# Designing a minibinder for profilin

The target is profilin from Sar.

Target sequence: MEGEGLNAKALNDALMKEDEWAKAIIFDQNLNIITHKNCPASVEELRPYLTAFDSRDNTIGAGFELLGEHYDVHRFHPPLVYGRRGDADVGEGISLAKGFSKKANSNIYLLITYELPIISARAVPQQINFFNNHIGELEQAQ

Starting minibinder: MTEEEREAARVFAEKVMEHIDGDKLPIDPSDFAQGLFHFLKTNPDARAEDFIEGLAKEVAEFGIRLEINDELREAVRRFDELMAELRRKRRR

A model of the two together, with the target as the first chain:
């Protein structure tokens, strides 16, 4: 059975190398938290993210909540949804990616945040590469 | 950042997005504006052109092309002129 799950230690080692991401958390469709970096979120906080790709208007209207902070969602572009909080002094972006892991036989979610001077034009491509290299296949937008 | 400055950056961000091969990765205009003003604030000798050139190099690492043509360079010049005008208006 060891080949049927994601290796949490290997993923954590990889996450720790992404030093431009302030927070990151990887969880599956059953809200099992596989690993995180600076993101000790509860299952209850993560549950809304499971449906983040269901409705553009609902997700943009609701935004994201993470560790007591509210982020506005500005882009709904499956398999990615992203936005930010703050201003030009202390801004922090947030981005959710969804895909499928054959190893885990599950949808997997990667949620990251990034602080200025890092912006989505850099962080989101990094997130895509990380997902494809370490997790599985990003879900195609339909 | 004043409301006029924020709006100028938003308009500029939308123009920059027209010059990205953007189906792969559209830029969030609010994110762009915050990044641009942070860059200019922390690099007082820099211009918006420097930010755009840096951005083009960064996205190219991921196979995303930002085309810096005459149209975009004109947009950069107009943004810099507008920012200089807005700064003069504030001193009055």
């Amino acid at each position: 059975m060891e080949g049927e799950g994601l290796n949490a230690k290997a993923l954590n080692d990889a996450l720790m190398k992404e030093d431009e991401w302030a927070k990151a958390i990887i969880f599956d469709q059953n809200l099992n938290i596989i690993t995180h970096k600076n993101c000790p979120a509860s299952v209850e906080e993560l549950r809304p993210y499971l449906t983040a790709f269901d409705s553009r208007d609902n997700t943009i209207g609701a935004g994201f909540e993470l560790l007591g902070e509210h982020y506005d969602v500005h882009r709904f572009h499956p398999p990615l949804v992203y936005g930010r909080r703050g201003d030009a002094d202390v801004g922090e972006g947030i981005s959710l990616a969804k895909g499928f892991s054959k190893k885990a036989n599950s949808n997997i979610y990667l949620l990251i945040t990034y602080e200025l001077p890092i912006i989505s034009a850099r962080a989101v491509p990094q997130q895509i590469n990380f997902f494809n290299n370490h997790i599985g296949e990003l879900e195609q937008a339909q | 950042m004043t409301e006029e400055e924020r709006e100028a950056a938003r308009v500029f961000a939308e123009k920059v997005m027209e010059h990205i091969d953007g189906d792969k990765l559209p830029i969030d205009p609010s994110d762009f504006a915050q990044g641009l003003f942070h860059f200019l604030k922390t690099n007082p000798d820099a211009r918006a052109e420097d930010f755009i050139e840096g951005l083009a190099k960064e996205v190219a690492e991921f196979g995303i092309r930002l085309e810096i043509n005459d149209e975009l360079r004109e947009a950069v010049r107009r943004f810099d002129e507008l920012m200089a005008e807005l700064r003069r208006k504030r001193r009055r």

Every structure and binding outcome here is a computational prediction, and none has been measured.

## I27→L, Q34→A and H38→Y

The binder's I27 touches target A121 and makes a backbone hydrogen bond to R75. Its Q34 hydrogen-bonds to target R84 and G86, and its H38 rests on L116 and P117. What happens when all three change?

Result: The mutant is predicted to bind better and becomes the parent sequence. L27 keeps the backbone bond, A34 gains one to target A88, and Y38 covers L116 and P117. Tyrosine may suit that nonpolar patch, but the mutations share the credit.

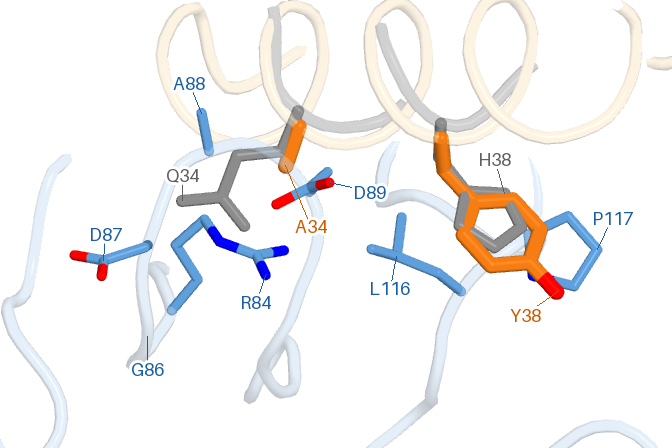
Q34→A and H38→Y near target R84, A88, L116 and P117, with old side chains gray, new ones orange and target residues blue. Only one of the repeated predictions is pictured each time, with dashes for its possible hydrogen bonds; the text follows the consensus of the predictions, so the two can differ.

## L25→R, D31→G and V59→M

Binder L25 and V59 both touch target A121. D31 forms a salt bridge with target R84 and a hydrogen bond to the S120 backbone. How does this trio fare?

Result: It is predicted to be very damaging, and no reliable complex emerges. Glycine cannot make the salt bridge and tends to loosen helices, which could contribute.

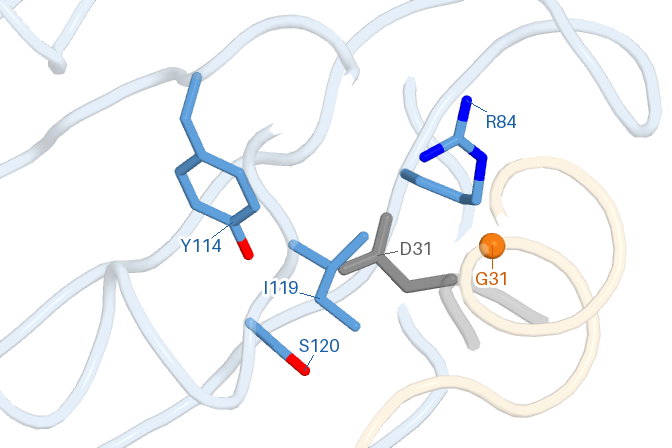
D31→G overlaid on the parent's pose, near target R84, I119 and S120.

## L27→M, D28→S and E58→L

Binder L27 bonds through its backbone to target R75, D28 hydrogen-bonds to H74 and S120, and E58 grazes R122. What do these replacements do?

Result: The mutant is predicted to bind far worse. M27 and L58 both reach target A121, but S28 loses the aspartate's hydrogen bonds, and binder D31 packs less against target R84. The added nonpolar contact apparently cannot repay those losses.

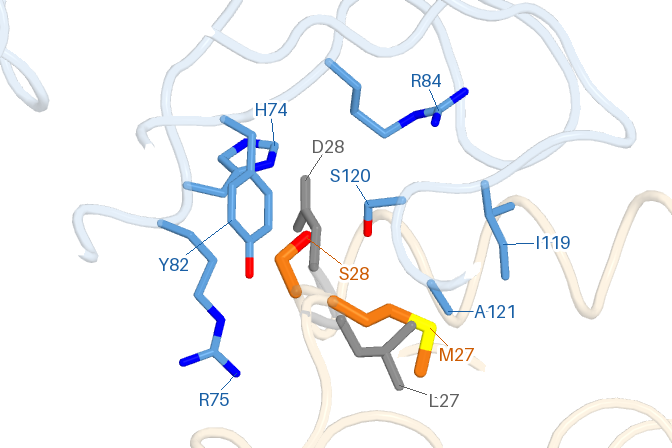
D28→S and L27→M near target H74, R75, Y82 and A121.

## P26→W

Binder P26 sits in a loop against target Y82, V124 and P125, with backbone bonds to S120 and A121. How does a much larger ring fare here?

Result: Tryptophan is predicted to be very helpful and joins the parent sequence. W26 keeps those contacts and also reaches target H77, L80 and I128, while binder D23 gains a salt bridge with target R75. The broad indole probably fills a largely hydrophobic pocket that proline only partly occupies.

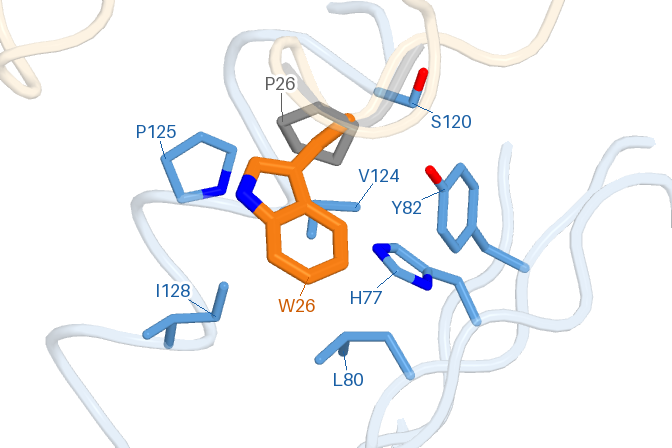
P26→W among target H77, L80, Y82, V124, P125 and I128.

## D31→R, A34→N and F37→Y

Along the binder's second helix, D31 pairs with target R84, A34 touches A88 and L116, and F37 leans on A88. What follows from changing them together?

Result: Predicted binding is much worse, with no dependable pose. An arginine facing target R84 would plausibly turn attraction into repulsion, though the other mutations may also matter.

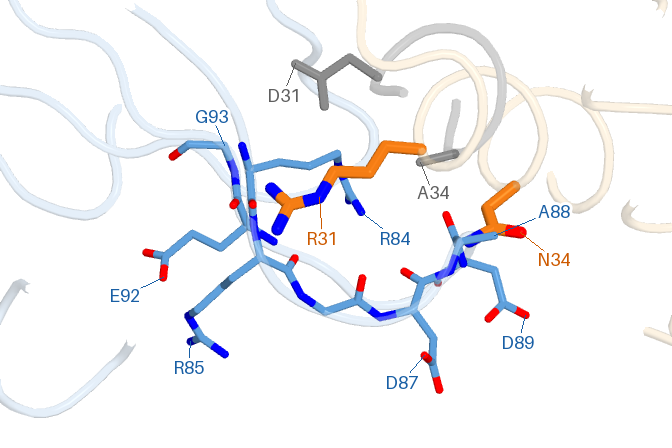
D31→R and A34→N overlaid on the parent's pose, near target R84, D87 and A88.

## S30→I

Binder S30 only brushes target H74 and R84. What does a branched, nonpolar side chain do here?

Result: It is predicted to be harmless but no real gain, so the parent sequence keeps serine. I30 settles against target H74, a contact that seems to add little alone.

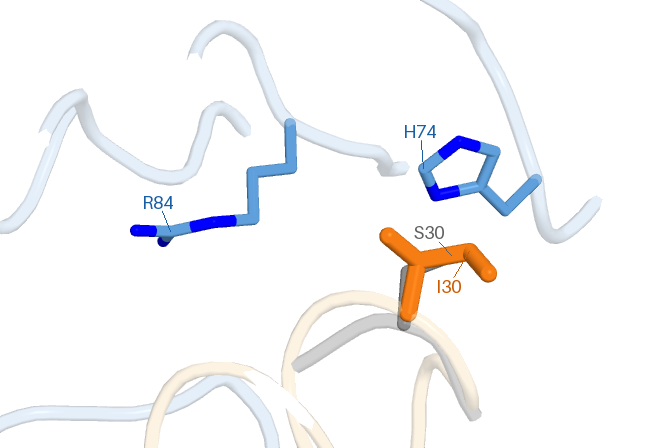
S30→I beside target H74 and R84.

## D28→L, D31→V and A34→H

Binder D28 hydrogen-bonds to target H74, D31 pairs with R84, and A34 lies against A88 and L116. How does the interface respond to these substitutions?

Result: The combination is predicted to be severely harmful, leaving no credible docked structure. Leucine and valine cannot supply the aspartates' polar interactions, and histidine may crowd position 34.

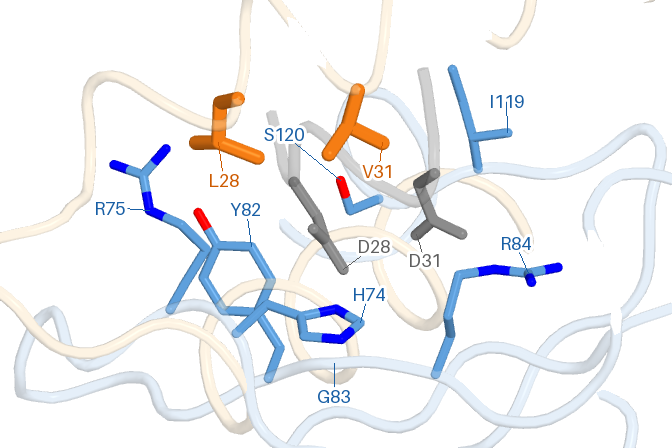
D28→L and D31→V overlaid on the parent's pose, near target H74, R84 and S120.

## S30→I, D31→S and F62→M

Binder S30 skims target H74 and R84, D31 bridges to R84, and F62 lies across R122, P125 and Q126. What is the combined effect?

Result: This mutant is predicted to bind worse. I30 touches target H74 and R84, but S31 offers only a hydrogen bond to S120, and M62 retains only P125. Since S30→I is neutral alone, the lost salt bridge and aromatic surface are the likelier causes.

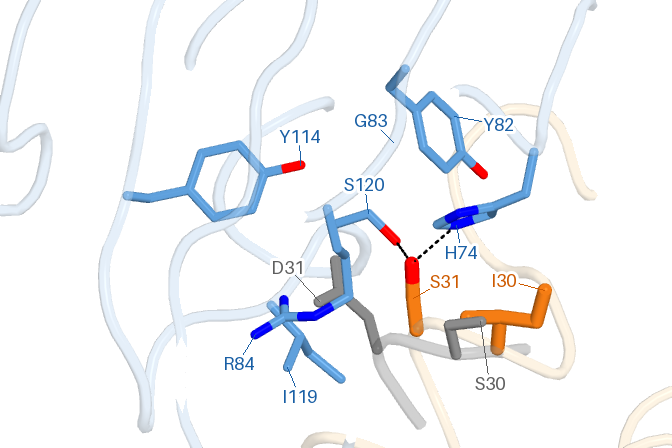
D31→S and S30→I near target H74, R84 and S120.

## R6→K

R6, in the binder's first helix, has no lasting contact with the target. Does the choice of positive side chain matter?

Result: Lysine is predicted to be harmful, and R6 stays. K6 gains a salt bridge with target D87, while binder D23 loses its own with target R75. That exchange does not clearly explain the decline.

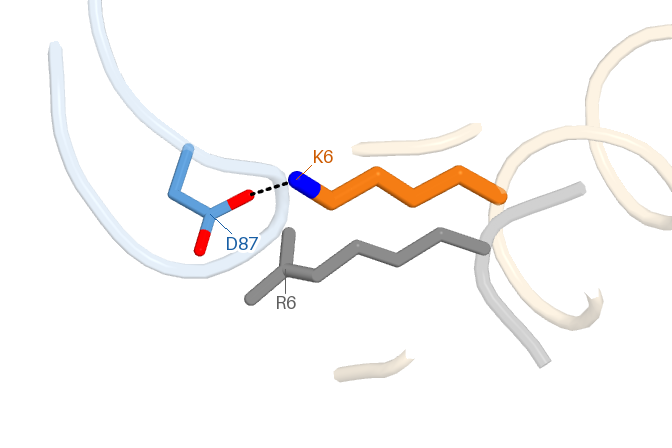
R6→K near target D87, with the parent overlaid on the mutant's pose.

## L25→R, E61→L and I64→M

Binder L25 and I64 lightly touch target A121 and P125, respectively, and E61 forms a salt bridge with R122. Where does this set lead?

Result: It is predicted to be highly damaging, and no trustworthy pose is found. Leucine cannot pair with target R122, and R25 may bring positive charge too near target R75. Neither effect is isolated.

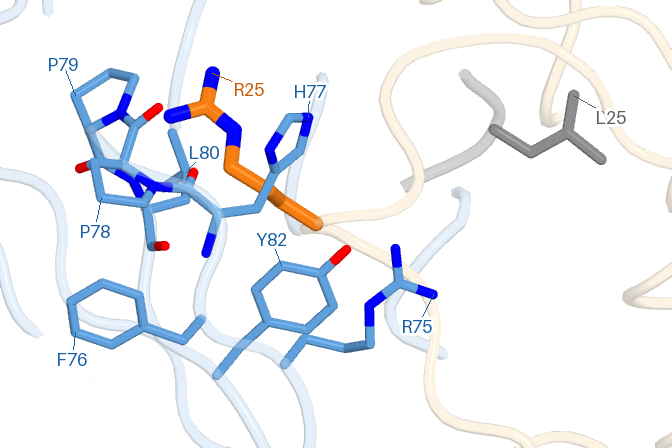
L25→R overlaid on the parent's pose, near target R75, H77 and Y82.

## G22→S, D23→E and V59→G

Binder G22 grazes target R75 and Y82, D23 pairs with R75 and touches H77, and V59 just reaches A121. How much do these positions matter?

Result: The mutations are predicted to be tolerated, without gain, and are not kept. E23 touches target R75 without a salt bridge, S22 hydrogen-bonds to it, and G59 has no regular contact. One polar interaction may be standing in for another.

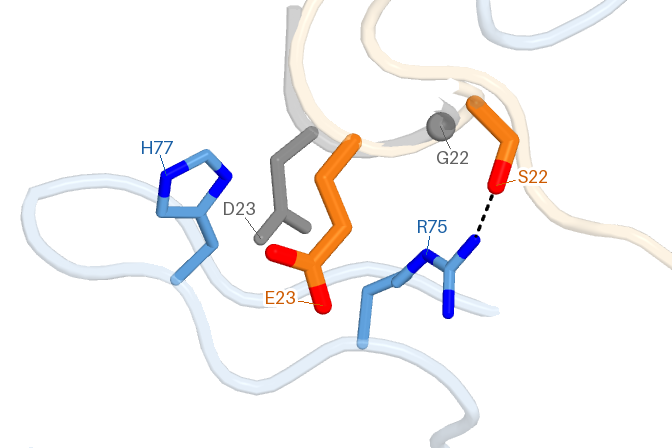
D23→E and G22→S near target R75 and H77.

## S30→I, F37→A and E58→D

Binder S30 is in slight contact with target H74 and R84, F37 rests on A88, and E58 brushes R122. What comes of one larger and two smaller side chains?

Result: Together they are predicted to be advantageous, and all enter the parent sequence. I30 lies against target H74 and R84, D58 forms a salt bridge with R122, and A37 touches D89. Binder K41 also gains a hydrogen bond to target D89. Removing the ring may let the helix sit closer, but no mutation can be credited alone.

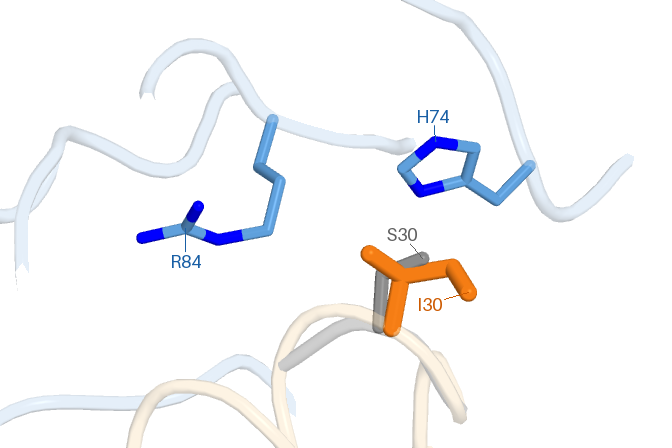
S30→I next to target H74 and R84.

## R6→K, D31→S and N69→T

Binder R6 now pairs with target D89, D31 still pairs with R84, and N69 has no persistent target contact. How does this combination do?

Result: The prediction is for worse binding. K6 and T69 make no stable contact, and S31 only hydrogen-bonds to target S120. Both salt bridges vanish and binder W26 slips from target Y82, any of which could contribute.

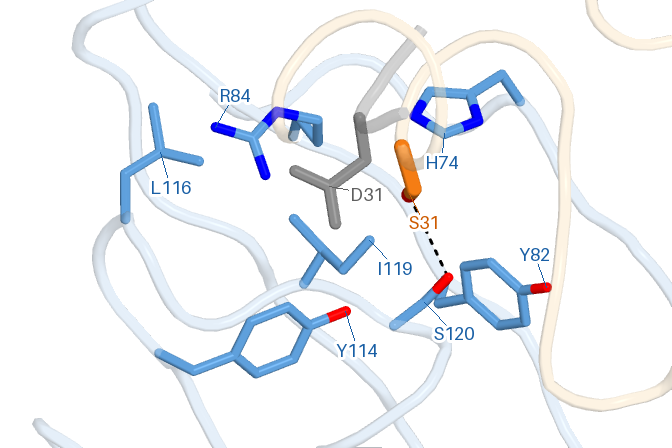
D31→S near target Y82, R84 and S120.

## E14→R, L25→E and D31→S

Binder E14 lies off the interface, L25 grazes target A121, and D31 engages R84, I119 and S120. What does rearranging these charges do?

Result: The mutant is predicted to bind much worse. R14 stays out of contact, and E25 makes backbone bonds to target R75 and Y82. S31 lacks the salt bridge, and binder R6 and D23 lose theirs too, suggesting a shifted fit.

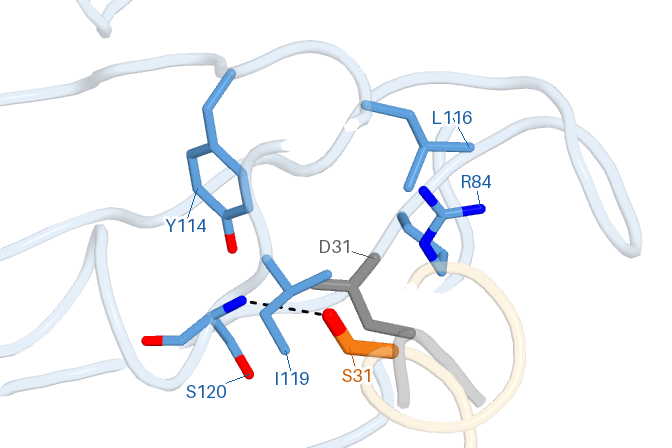
D31→S beside target R84, I119 and S120.

## D31→S

Binder D31 contacts target R84, I119 and S120. What happens when serine is the only change?

Result: This mutation alone is predicted to be strongly harmful. S31 hydrogen-bonds to target S120 but loses R84 and I119, and the salt bridges of binder R6 and D23 also disappear. The carboxylate probably anchors the binder, consistent with every mutant at position 31 faring worse.

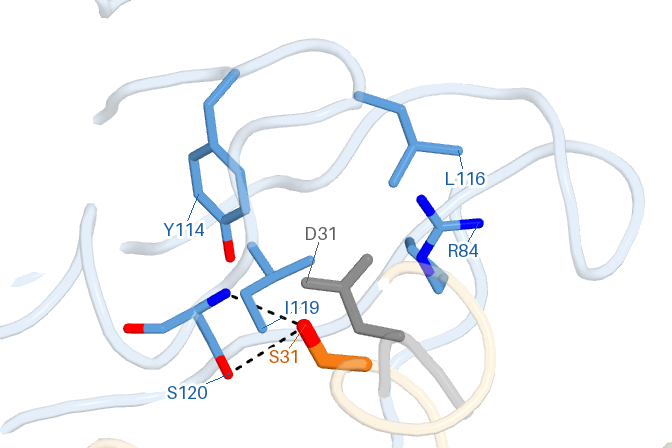
D31→S with target R84, Y114, I119 and S120.

## V11→R, E18→R and L25→E

Binder V11 and E18 make no regular target contact, and L25 just reaches target A121. What is the effect of charged replacements here?

Result: They are predicted to be very damaging. Neither arginine engages the target, while E25 touches target H77 and bonds through its backbone to Y82. Binder D23 loses target R75 and H77, and W26 loses L80. A charge at 25 may unsettle this loop, though it is never tried alone.

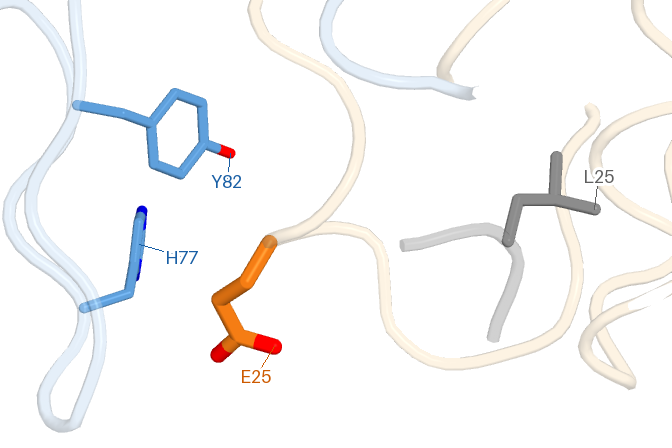
L25→E near target H77 and Y82, with the parent overlaid on the mutant's pose.

## R6→K

In the present parent sequence, binder R6 forms a salt bridge with target D89. How does lysine fare in this setting?

Result: It is predicted to be tolerated but no better, so R6 remains. K6 pairs with target D87 and D89 and touches A88. Its earlier cost suggests that the effect depends on the rest of the binder.

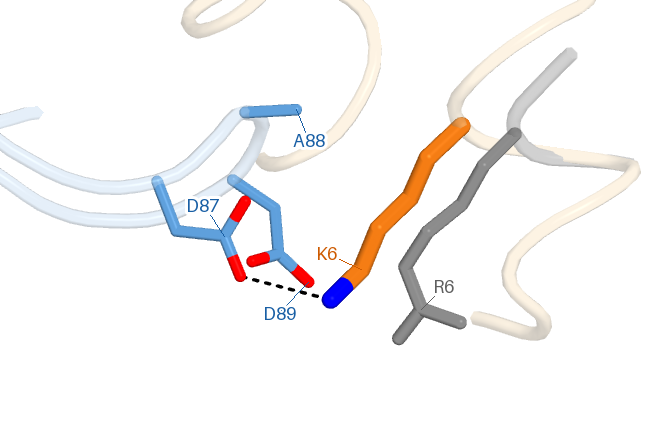
R6→K near target D87, A88 and D89.

## What the predictions favor

The best design carries P26→W, I27→L, S30→I, Q34→A, F37→A, H38→Y and E58→D. It has a confidently modelled interface and is predicted to bind far better than the start.

Final minibinder: MTEEEREAARVFAEKVMEHIDGDKLWLDPIDFAAGLAYFLKTNPDARAEDFIEGLAKDVAEFGIRLEINDELREAVRRFDELMAELRRKRRR

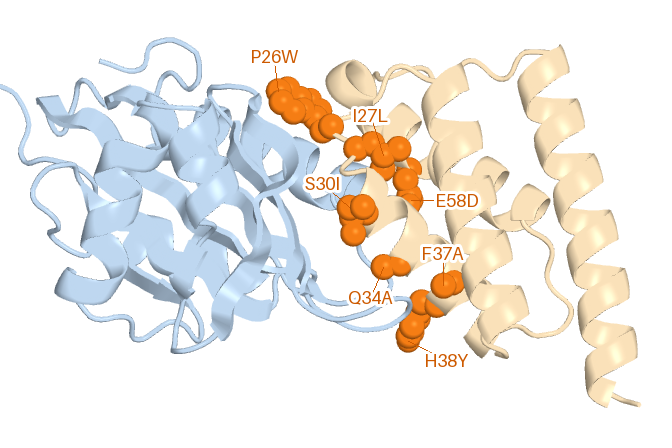
The final complex, with the target pale blue, the binder pale orange and side chains that differ from the start as orange spheres.

The clearest preferences are for tryptophan at binder position 26, filling the pocket around target L80, Y82, V124 and I128, and aspartate at 31, pairing with target R84. Each is supported by a single mutation.

The remaining evidence comes mostly from combined mutations. The predictions favor binder D28 bonding to target H74, acidic residues at 58 and 61 facing target R122, and positive ones at 6 and 41 facing target D89. They also favor aromatic rings at 38, over target L116 and P117, and at 62, over target P125, with small side chains at 34 and 37.

Above all, the predictions argue against replacing binder D31. Less directly, they disfavor a charge at 25 and the loss of the acids at 28 and 61. Extra contacts alone do not ensure better predicted binding, especially when they displace an existing anchor.